Q: The target is Tail tubular protein A.

Target sequence: MLLLDAVNVILRKIGELPIPSMDETYPTMAIALPELEDQRIQLLTQGWWFNTWWKHKLTPDPQGRINLPKDTLAFYPDSPDLQWDGLGVRDANTGDDRIGKPVEGRLVLSREWDRIPEIAQRVIAHQAALAVYTHEIGPDETAQVIAQELQAYQNELSRMHTRSRPLNTQAKRSFSRWRRSLRT

Starting minibinder: MSLKERVDAEIRKIAEQMLREYLADNGKDENDDDEDAVAERAESLEILMWAVAGELEDELVERLSQ

A: All structures and outcomes here come from a structural model, so they are plausible predictions that remain untested.

Q: What does Ala42Lys do to the starting binder, our first baseline?

A: Ala42, on the binder's second helix, has no lasting contact with the target. The prediction is essentially unchanged, and the baseline stays. The lysine finds no partner either, which probably explains why its added length and charge matter so little.

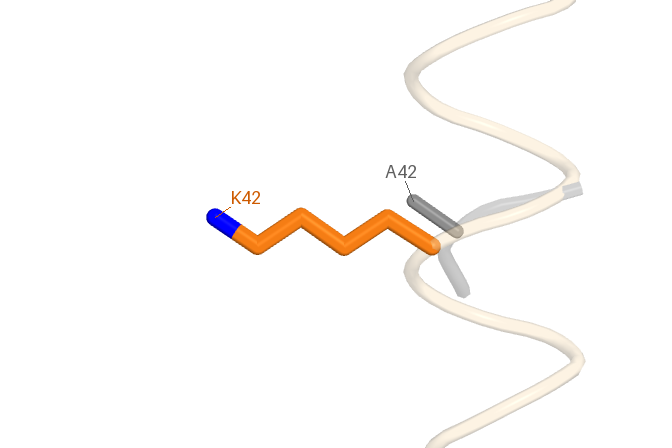
Ala42Lys, with the old side chain gray and the new one orange; target residues, blue in other close-ups, are too distant to be drawn. In every panel, a dashed line is a polar contact in that particular model; a bond that most other predictions lack is treated as absent in the text.

Q: What about Gly54Leu?

A: Gly54, on the second helix, makes a backbone hydrogen bond to target Arg111. The modelled interaction gets much stronger, and this variant becomes the baseline. Leucine lies against the target's Phe50, Asn51, Thr52, Trp53 and Arg111, although binder Glu55 loses touch with that tryptophan. The likely gain comes from burying a nonpolar side chain against a partly aromatic loop, in space that glycine leaves empty.

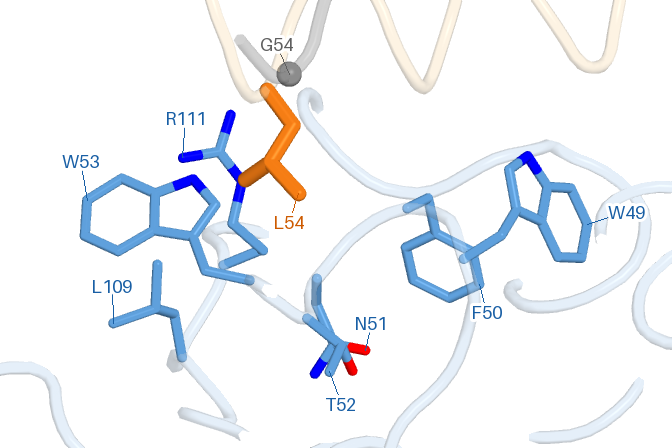
Gly54Leu beside the target loop from Trp49 to Trp53, with Leu109 and Arg111.

Q: How does Arg63Phe fare?

A: Arg63, near the end of the second helix, rests against target Leu182. The variant comes out level and is set aside. Phenylalanine touches the same leucine, while binder Glu59 loses a salt bridge and Asp58 gains one. An aromatic ring seems to offer no more here than the arginine's hydrocarbon stem.

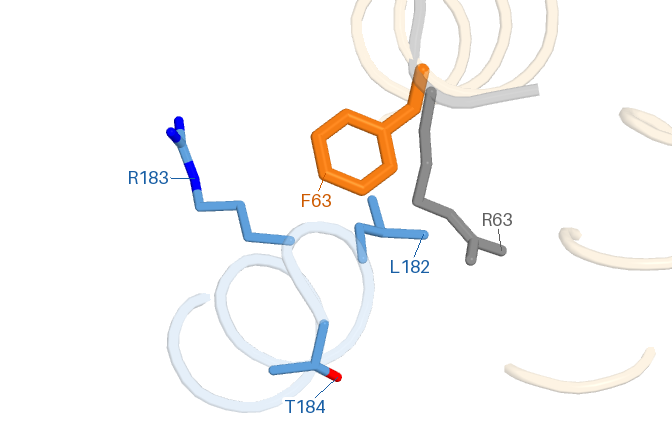
Arg63Phe with target Leu182, Arg183 and Thr184.

Q: And Glu43Tyr + Ile47Tyr?

A: Both are on the second helix. Glu43 pairs with target Arg159, touches Met160 and sits near the similarly charged Glu156. Ile47 nestles among target Trp49, Met160, Arg163, Ser164 and Leu167, with a backbone hydrogen bond to Trp49. This variant comes out far behind in the prediction and is dropped. The binder can no longer be placed reliably, so its new contacts are unknown. Crowding at position 47 or a lost salt bridge could be responsible, but the mutations cannot be judged separately.

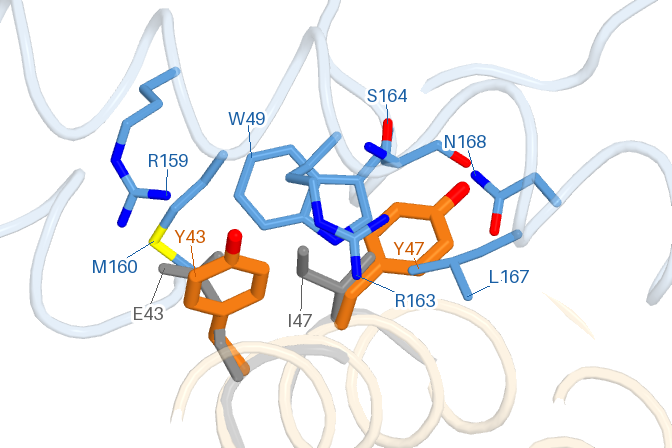
Glu43Tyr + Ile47Tyr laid onto the earlier design's pose, with target Trp49, Arg159, Met160, Arg163 and Leu167.

Q: What happens with Lys4Arg?

A: Lys4, early in the first helix, makes no consistent target contact. The modelled interaction holds steady, so lysine stays. The arginine comes near target Arg115, another positive charge, and apparently gains nothing useful.

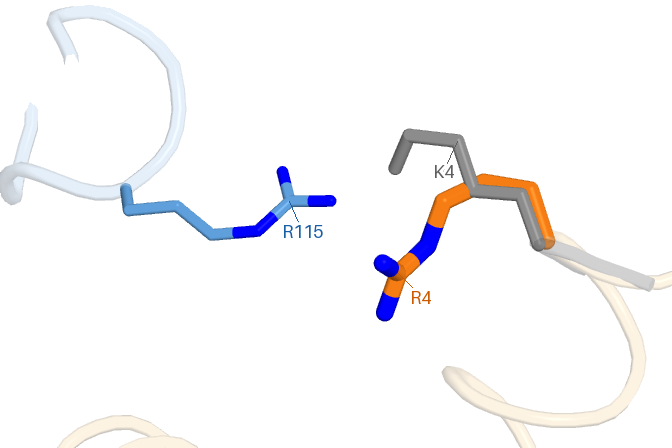
Lys4Arg with target Arg115.

Q: What is the effect of Glu46Phe?

A: Glu46, on the second helix, only grazes target Met160. The modelled interaction gets much weaker, and the mutation is discarded. No dependable arrangement of the complex emerges, and the glutamate's slight contact does not explain so large a loss.

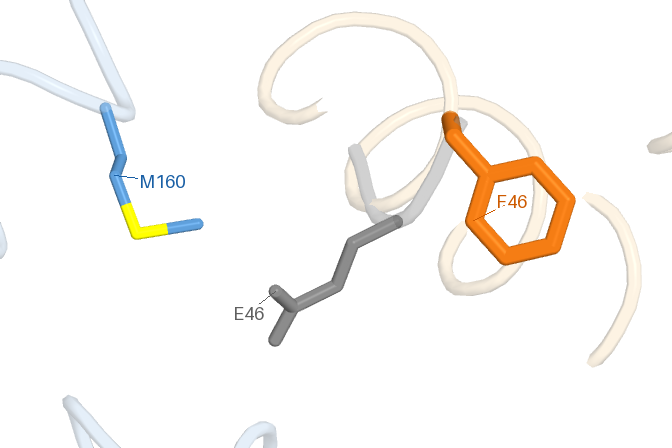
Glu46Phe laid onto the earlier design's pose, beside target Met160.

Q: How about Asp25Gly?

A: Asp25, on the first helix, brushes target Gln170. The variant ties with the baseline and is not kept. Glycine has no regular contact, and binder Glu21 loses its hydrogen bond to target Ser174, which suggests that these polar contacts contribute little.

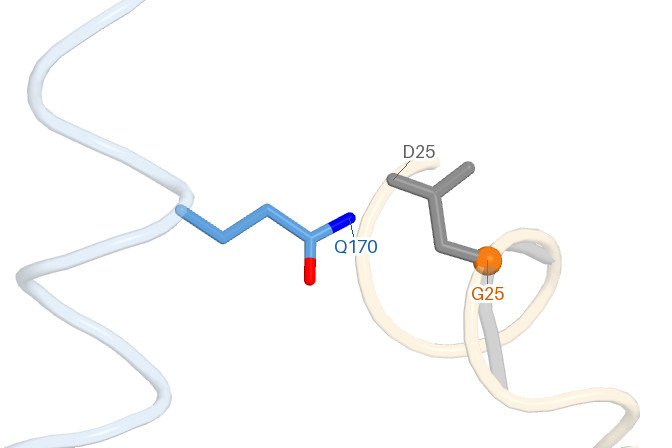
Asp25Gly with target Gln170.

Q: What does Glu59Asp do?

A: Glu59, on the second helix, forms salt bridges with target Arg179 and Arg183. The prediction hardly moves, and glutamate remains. Aspartate reaches the same arginines and also touches target Leu182, so the shorter acid appears to do the same job.

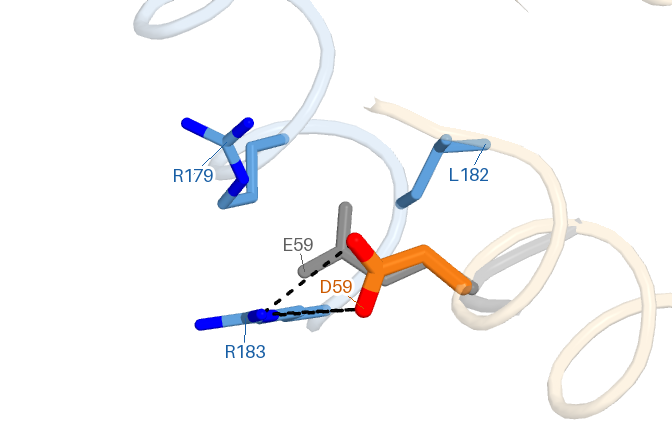
Glu59Asp with target Arg179, Leu182 and Arg183.

Q: And Asp25Phe?

A: The baseline still has Asp25, in faint contact with target Gln170. The result is again level, and the mutation is left out. The ring leans on that glutamine, and contacts appear elsewhere, including one between binder Met18 and target Trp178. Since glycine and phenylalanine fare alike, side-chain size probably matters little at position 25.

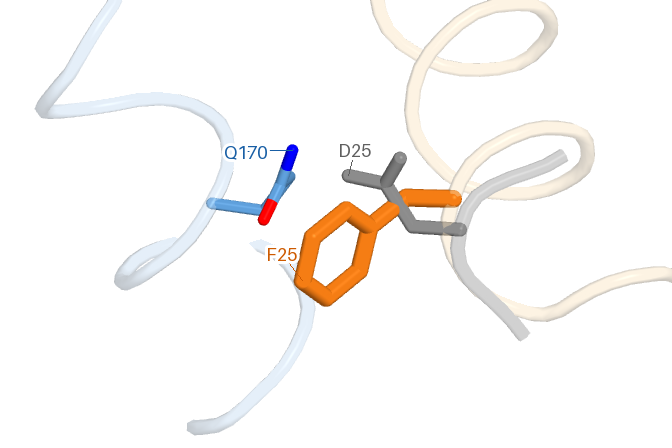
Asp25Phe with target Gln170.

Q: How does Met18Phe fare?

A: Met18, on the first helix, lies against target Ala171 and Phe175. The variant comes out ahead in the prediction, so Phe18 joins Leu54 in the baseline. The ring meets target Ser174, Phe175 and Trp178, and binder Val52 now reaches Phe175 too. A rigid ring plausibly suits this aromatic helix face better than flexible methionine, enough to outweigh some contacts lost by binder Glu43 and Ile47.

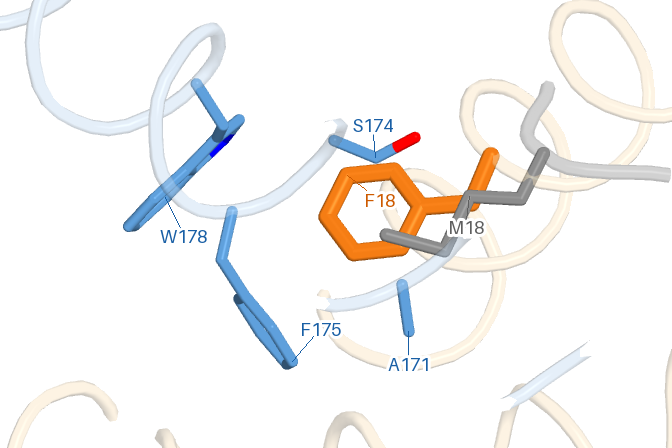
Met18Phe with target Ala171, Ser174, Phe175 and Trp178.

Q: What about Trp50Phe + Ala51Ile?

A: These are neighbours on the second helix. Binder Trp50 sits on the target's Phe50, Arg115, Ile116 and Pro117, while binder Ala51 just reaches target Asn168 and Phe175. The modelled interaction gets stronger, and both mutations enter the baseline. The new phenylalanine keeps the tryptophan's partners, and isoleucine fits against target Leu167, Asn168 and Phe175. Binder Lys4 and Asp8 also gain salt bridges to target Asp114 and Arg115, respectively. Fuller packing at position 51 is a reasonable explanation, though neither mutation can be credited alone.

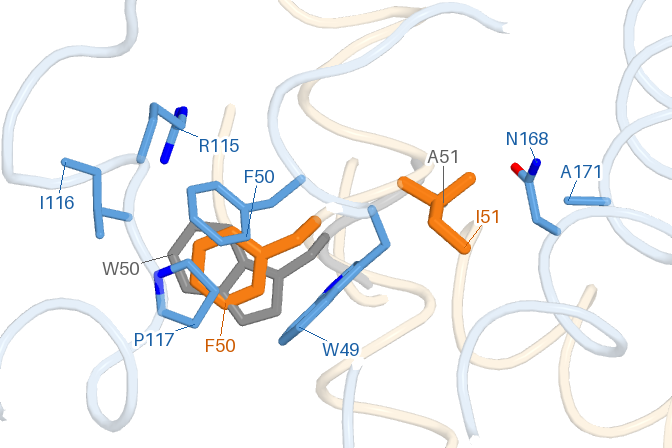
Trp50Phe + Ala51Ile with target Phe50, Arg115, Ile116, Pro117 and Asn168.

Q: What happens with Leu54Phe?

A: Binder Leu54 now contacts target Asn51, Thr52, Trp53 and Arg111. There is no clear change in the prediction, so leucine stays. Phenylalanine keeps those partners and adds the target's Phe50 and Leu109. Leucine may already bury most of the useful surface, leaving little to gain from a wider reach.

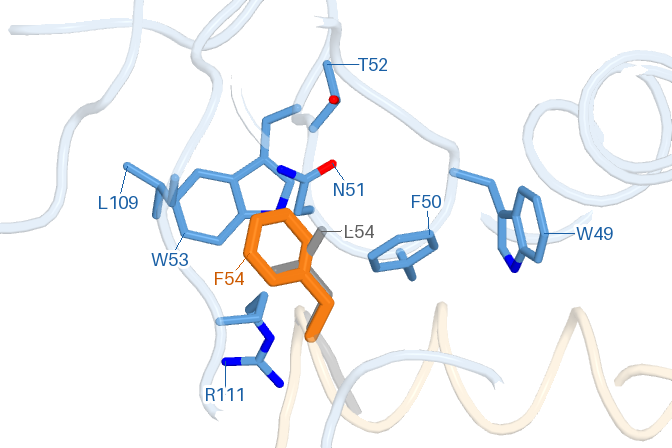
Leu54Phe with target Trp49 to Trp53, Leu109 and Arg111.

Q: And Ile14Trp + Ser44Val?

A: Ile14, on the first helix, rests on target Trp178. Ser44, on the second, hydrogen-bonds to target Arg163 and touches Leu167. The pair comes out behind in the prediction and is not carried forward. The new tryptophan only skims target Trp178 and Ser181. Valine still touches Leu167 but cannot make the side-chain hydrogen bond, and binder Leu48 loses its contact with that leucine. Looser packing, the missing bond or both could account for the decline.

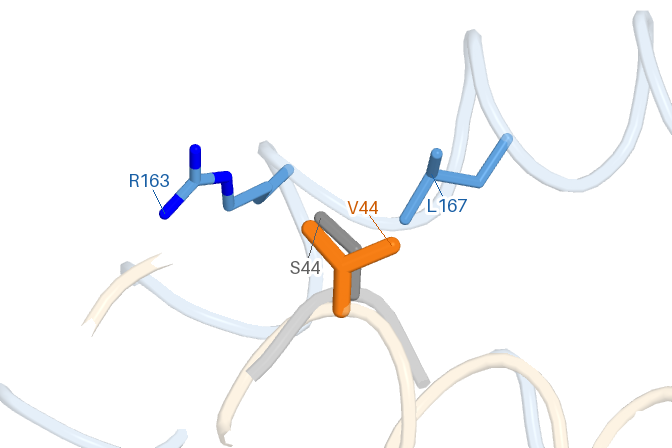
Ser44Val with target Arg163 and Leu167.

Q: What is the effect of Glu55Lys?

A: Glu55, on the second helix, touches target Phe175 and forms a salt bridge with Arg179. Despite the reversed charge, the modelled interaction is about the same, and the baseline stands. Lysine gives up the bridge but lies along target Trp53 and Phe175. Its long chain may compensate by covering those rings, or the bridge may be worth little.

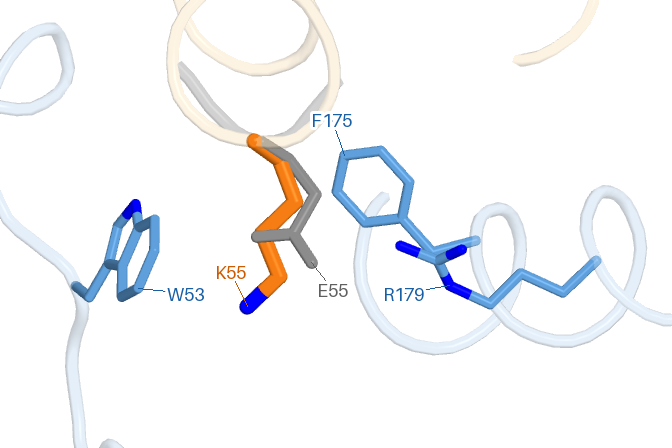
Glu55Lys with target Trp53, Phe175 and Arg179.

Q: How about Ile51Tyr + Leu54Met?

A: Binder Ile51 contacts target Leu167, Asn168 and Phe175, and binder Leu54 covers target Asn51 to Trp53 and Arg111. The prediction puts this variant far behind, so both baseline residues stay. Tyrosine trades Leu167 for target Ala171, and methionine trades Arg111 for target Phe50. Binder Phe50 parts from the target's Phe50, and binder Glu55 loses its salt bridge. The bulky tyrosine may push the helix out of position, but methionine could share the blame.

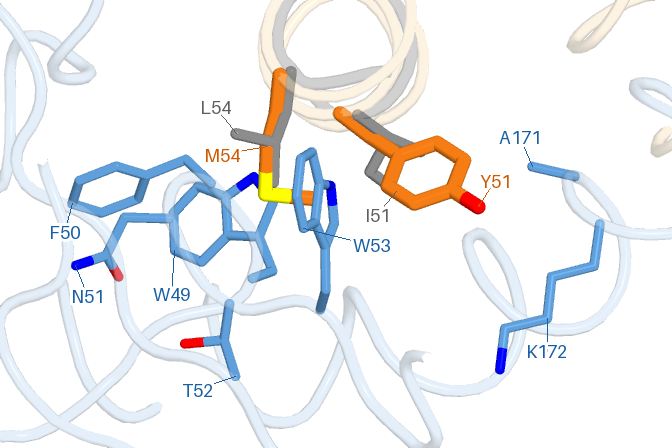
Ile51Tyr + Leu54Met with target Trp49 to Trp53, Ala171 and Lys172.

Q: What does Phe50Tyr do in the binder?

A: That ring sits against the target's Phe50, Arg115, Ile116 and Pro117. The variant draws level in the prediction, and phenylalanine is retained. Tyrosine has the same partners, suggesting that the ring does the work and the hydroxyl is simply tolerated.

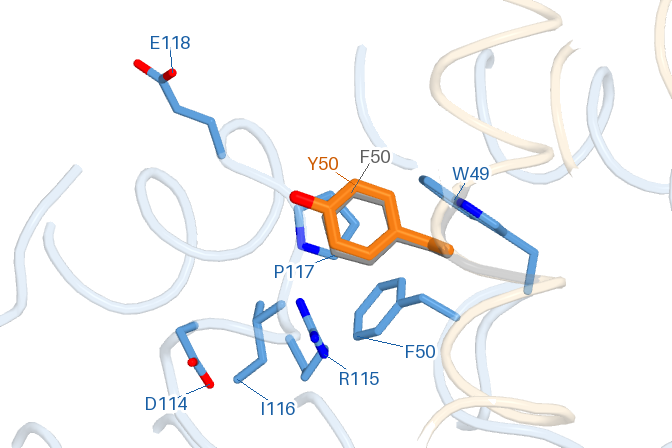
Binder Phe50Tyr with target Trp49, Phe50 and Asp114 to Glu118.

Q: How does Lys4Arg + Glu43Asp fare?

A: Binder Lys4 now pairs with target Asp114, close to Arg115. Binder Glu43 pairs with target Arg159, touches Met160 and lies near Glu156. The modelled interaction is much as before, and neither mutation is adopted. Arginine loses the bridge to Asp114. Aspartate switches its bridge to target Arg163, which binder Glu40 gives up. These charge pairs seem able to rearrange at little cost, although opposing effects could also cancel.

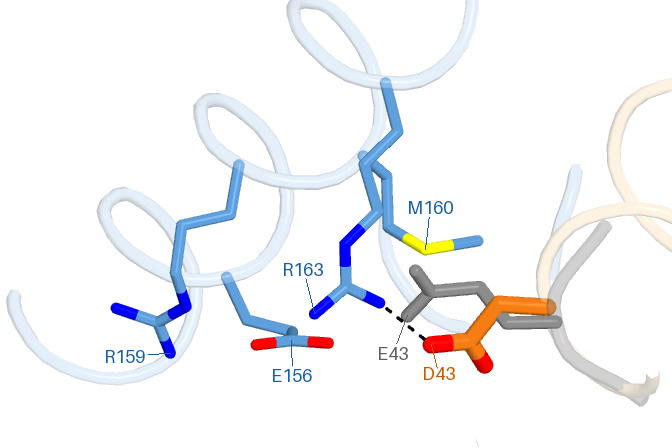
Glu43Asp with target Glu156, Arg159, Met160 and Arg163.

Q: What about Asp8Tyr + Ile47Phe?

A: Asp8, on the first helix, forms a salt bridge with target Arg115. Binder Ile47 sits among target Trp49, Met160, Arg163, Ser164 and Leu167. The modelled interaction becomes far weaker, and the baseline is kept. Tyrosine touches Arg115 without the charge pairing. Phenylalanine contacts target Trp49, Pro166 and Leu167, leaving the isoleucine's other partners, and binder Glu40 loses its bridge to Arg163. Together with the earlier tyrosine variant, this suggests that a ring fits poorly at position 47, though each comes with another mutation.

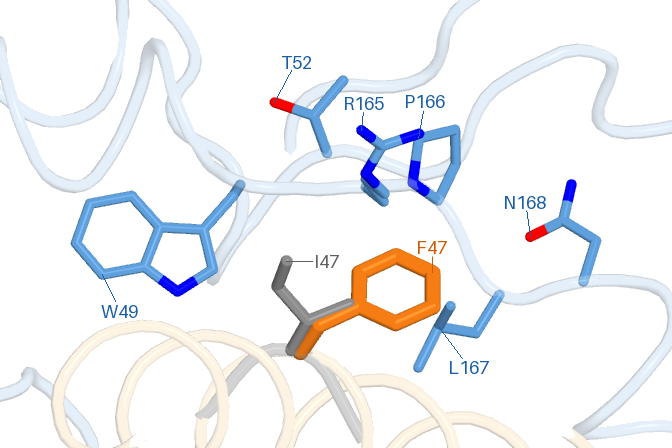
Ile47Phe, with the old binder laid onto the new pose, near target Trp49, Pro166 and Leu167.

Q: Which design is best overall?

A: The one carrying Met18Phe + Trp50Phe + Ala51Ile + Gly54Leu. It comes out far ahead of the start in the prediction, and its interface is modelled with confidence.

Final sequence: MSLKERVDAEIRKIAEQFLREYLADNGKDENDDDEDAVAERAESLEILMFIVALELEDELVERLSQ

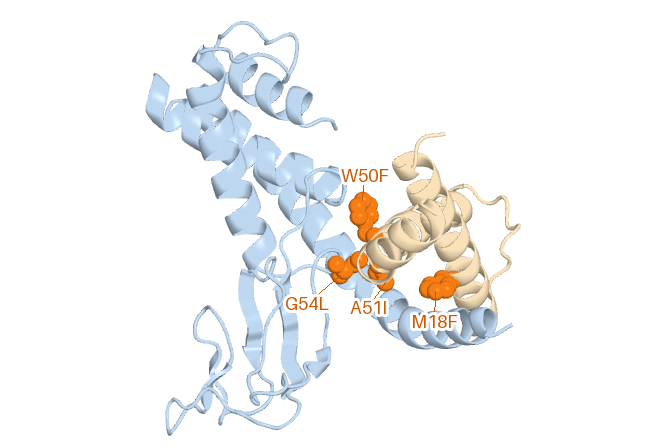
The whole final complex, with the target pale blue, the binder pale orange and the side chains that differ from the start as orange spheres.

Q: So what does this target want from a binder?

A: The predictions favor well-fitted nonpolar side chains along both binder helices. The clearest case is position 54, where leucine or phenylalanine covers the target loop around Trp53. Position 18 favors phenylalanine against target Phe175 and Trp178. Phenylalanine at binder position 50 and isoleucine at 51 are favored as a pair, with tyrosine equally acceptable at 50. Binder Ile47 is best left in place between target Trp49 and the helix bearing Leu167.

Around this core, acidic binder residues meet target arginines, but the predictions are indifferent to the substitutions made singly at positions 4, 25, 42, 55, 59 and 63. They disfavor phenylalanine at 46 and, on the evidence of paired mutations only, rings at 47, Ile51Tyr + Leu54Met and Ile14Trp + Ser44Val. Overall, they favor filling open space beside the target's nonpolar surfaces and avoiding extra bulk where a side chain already fits.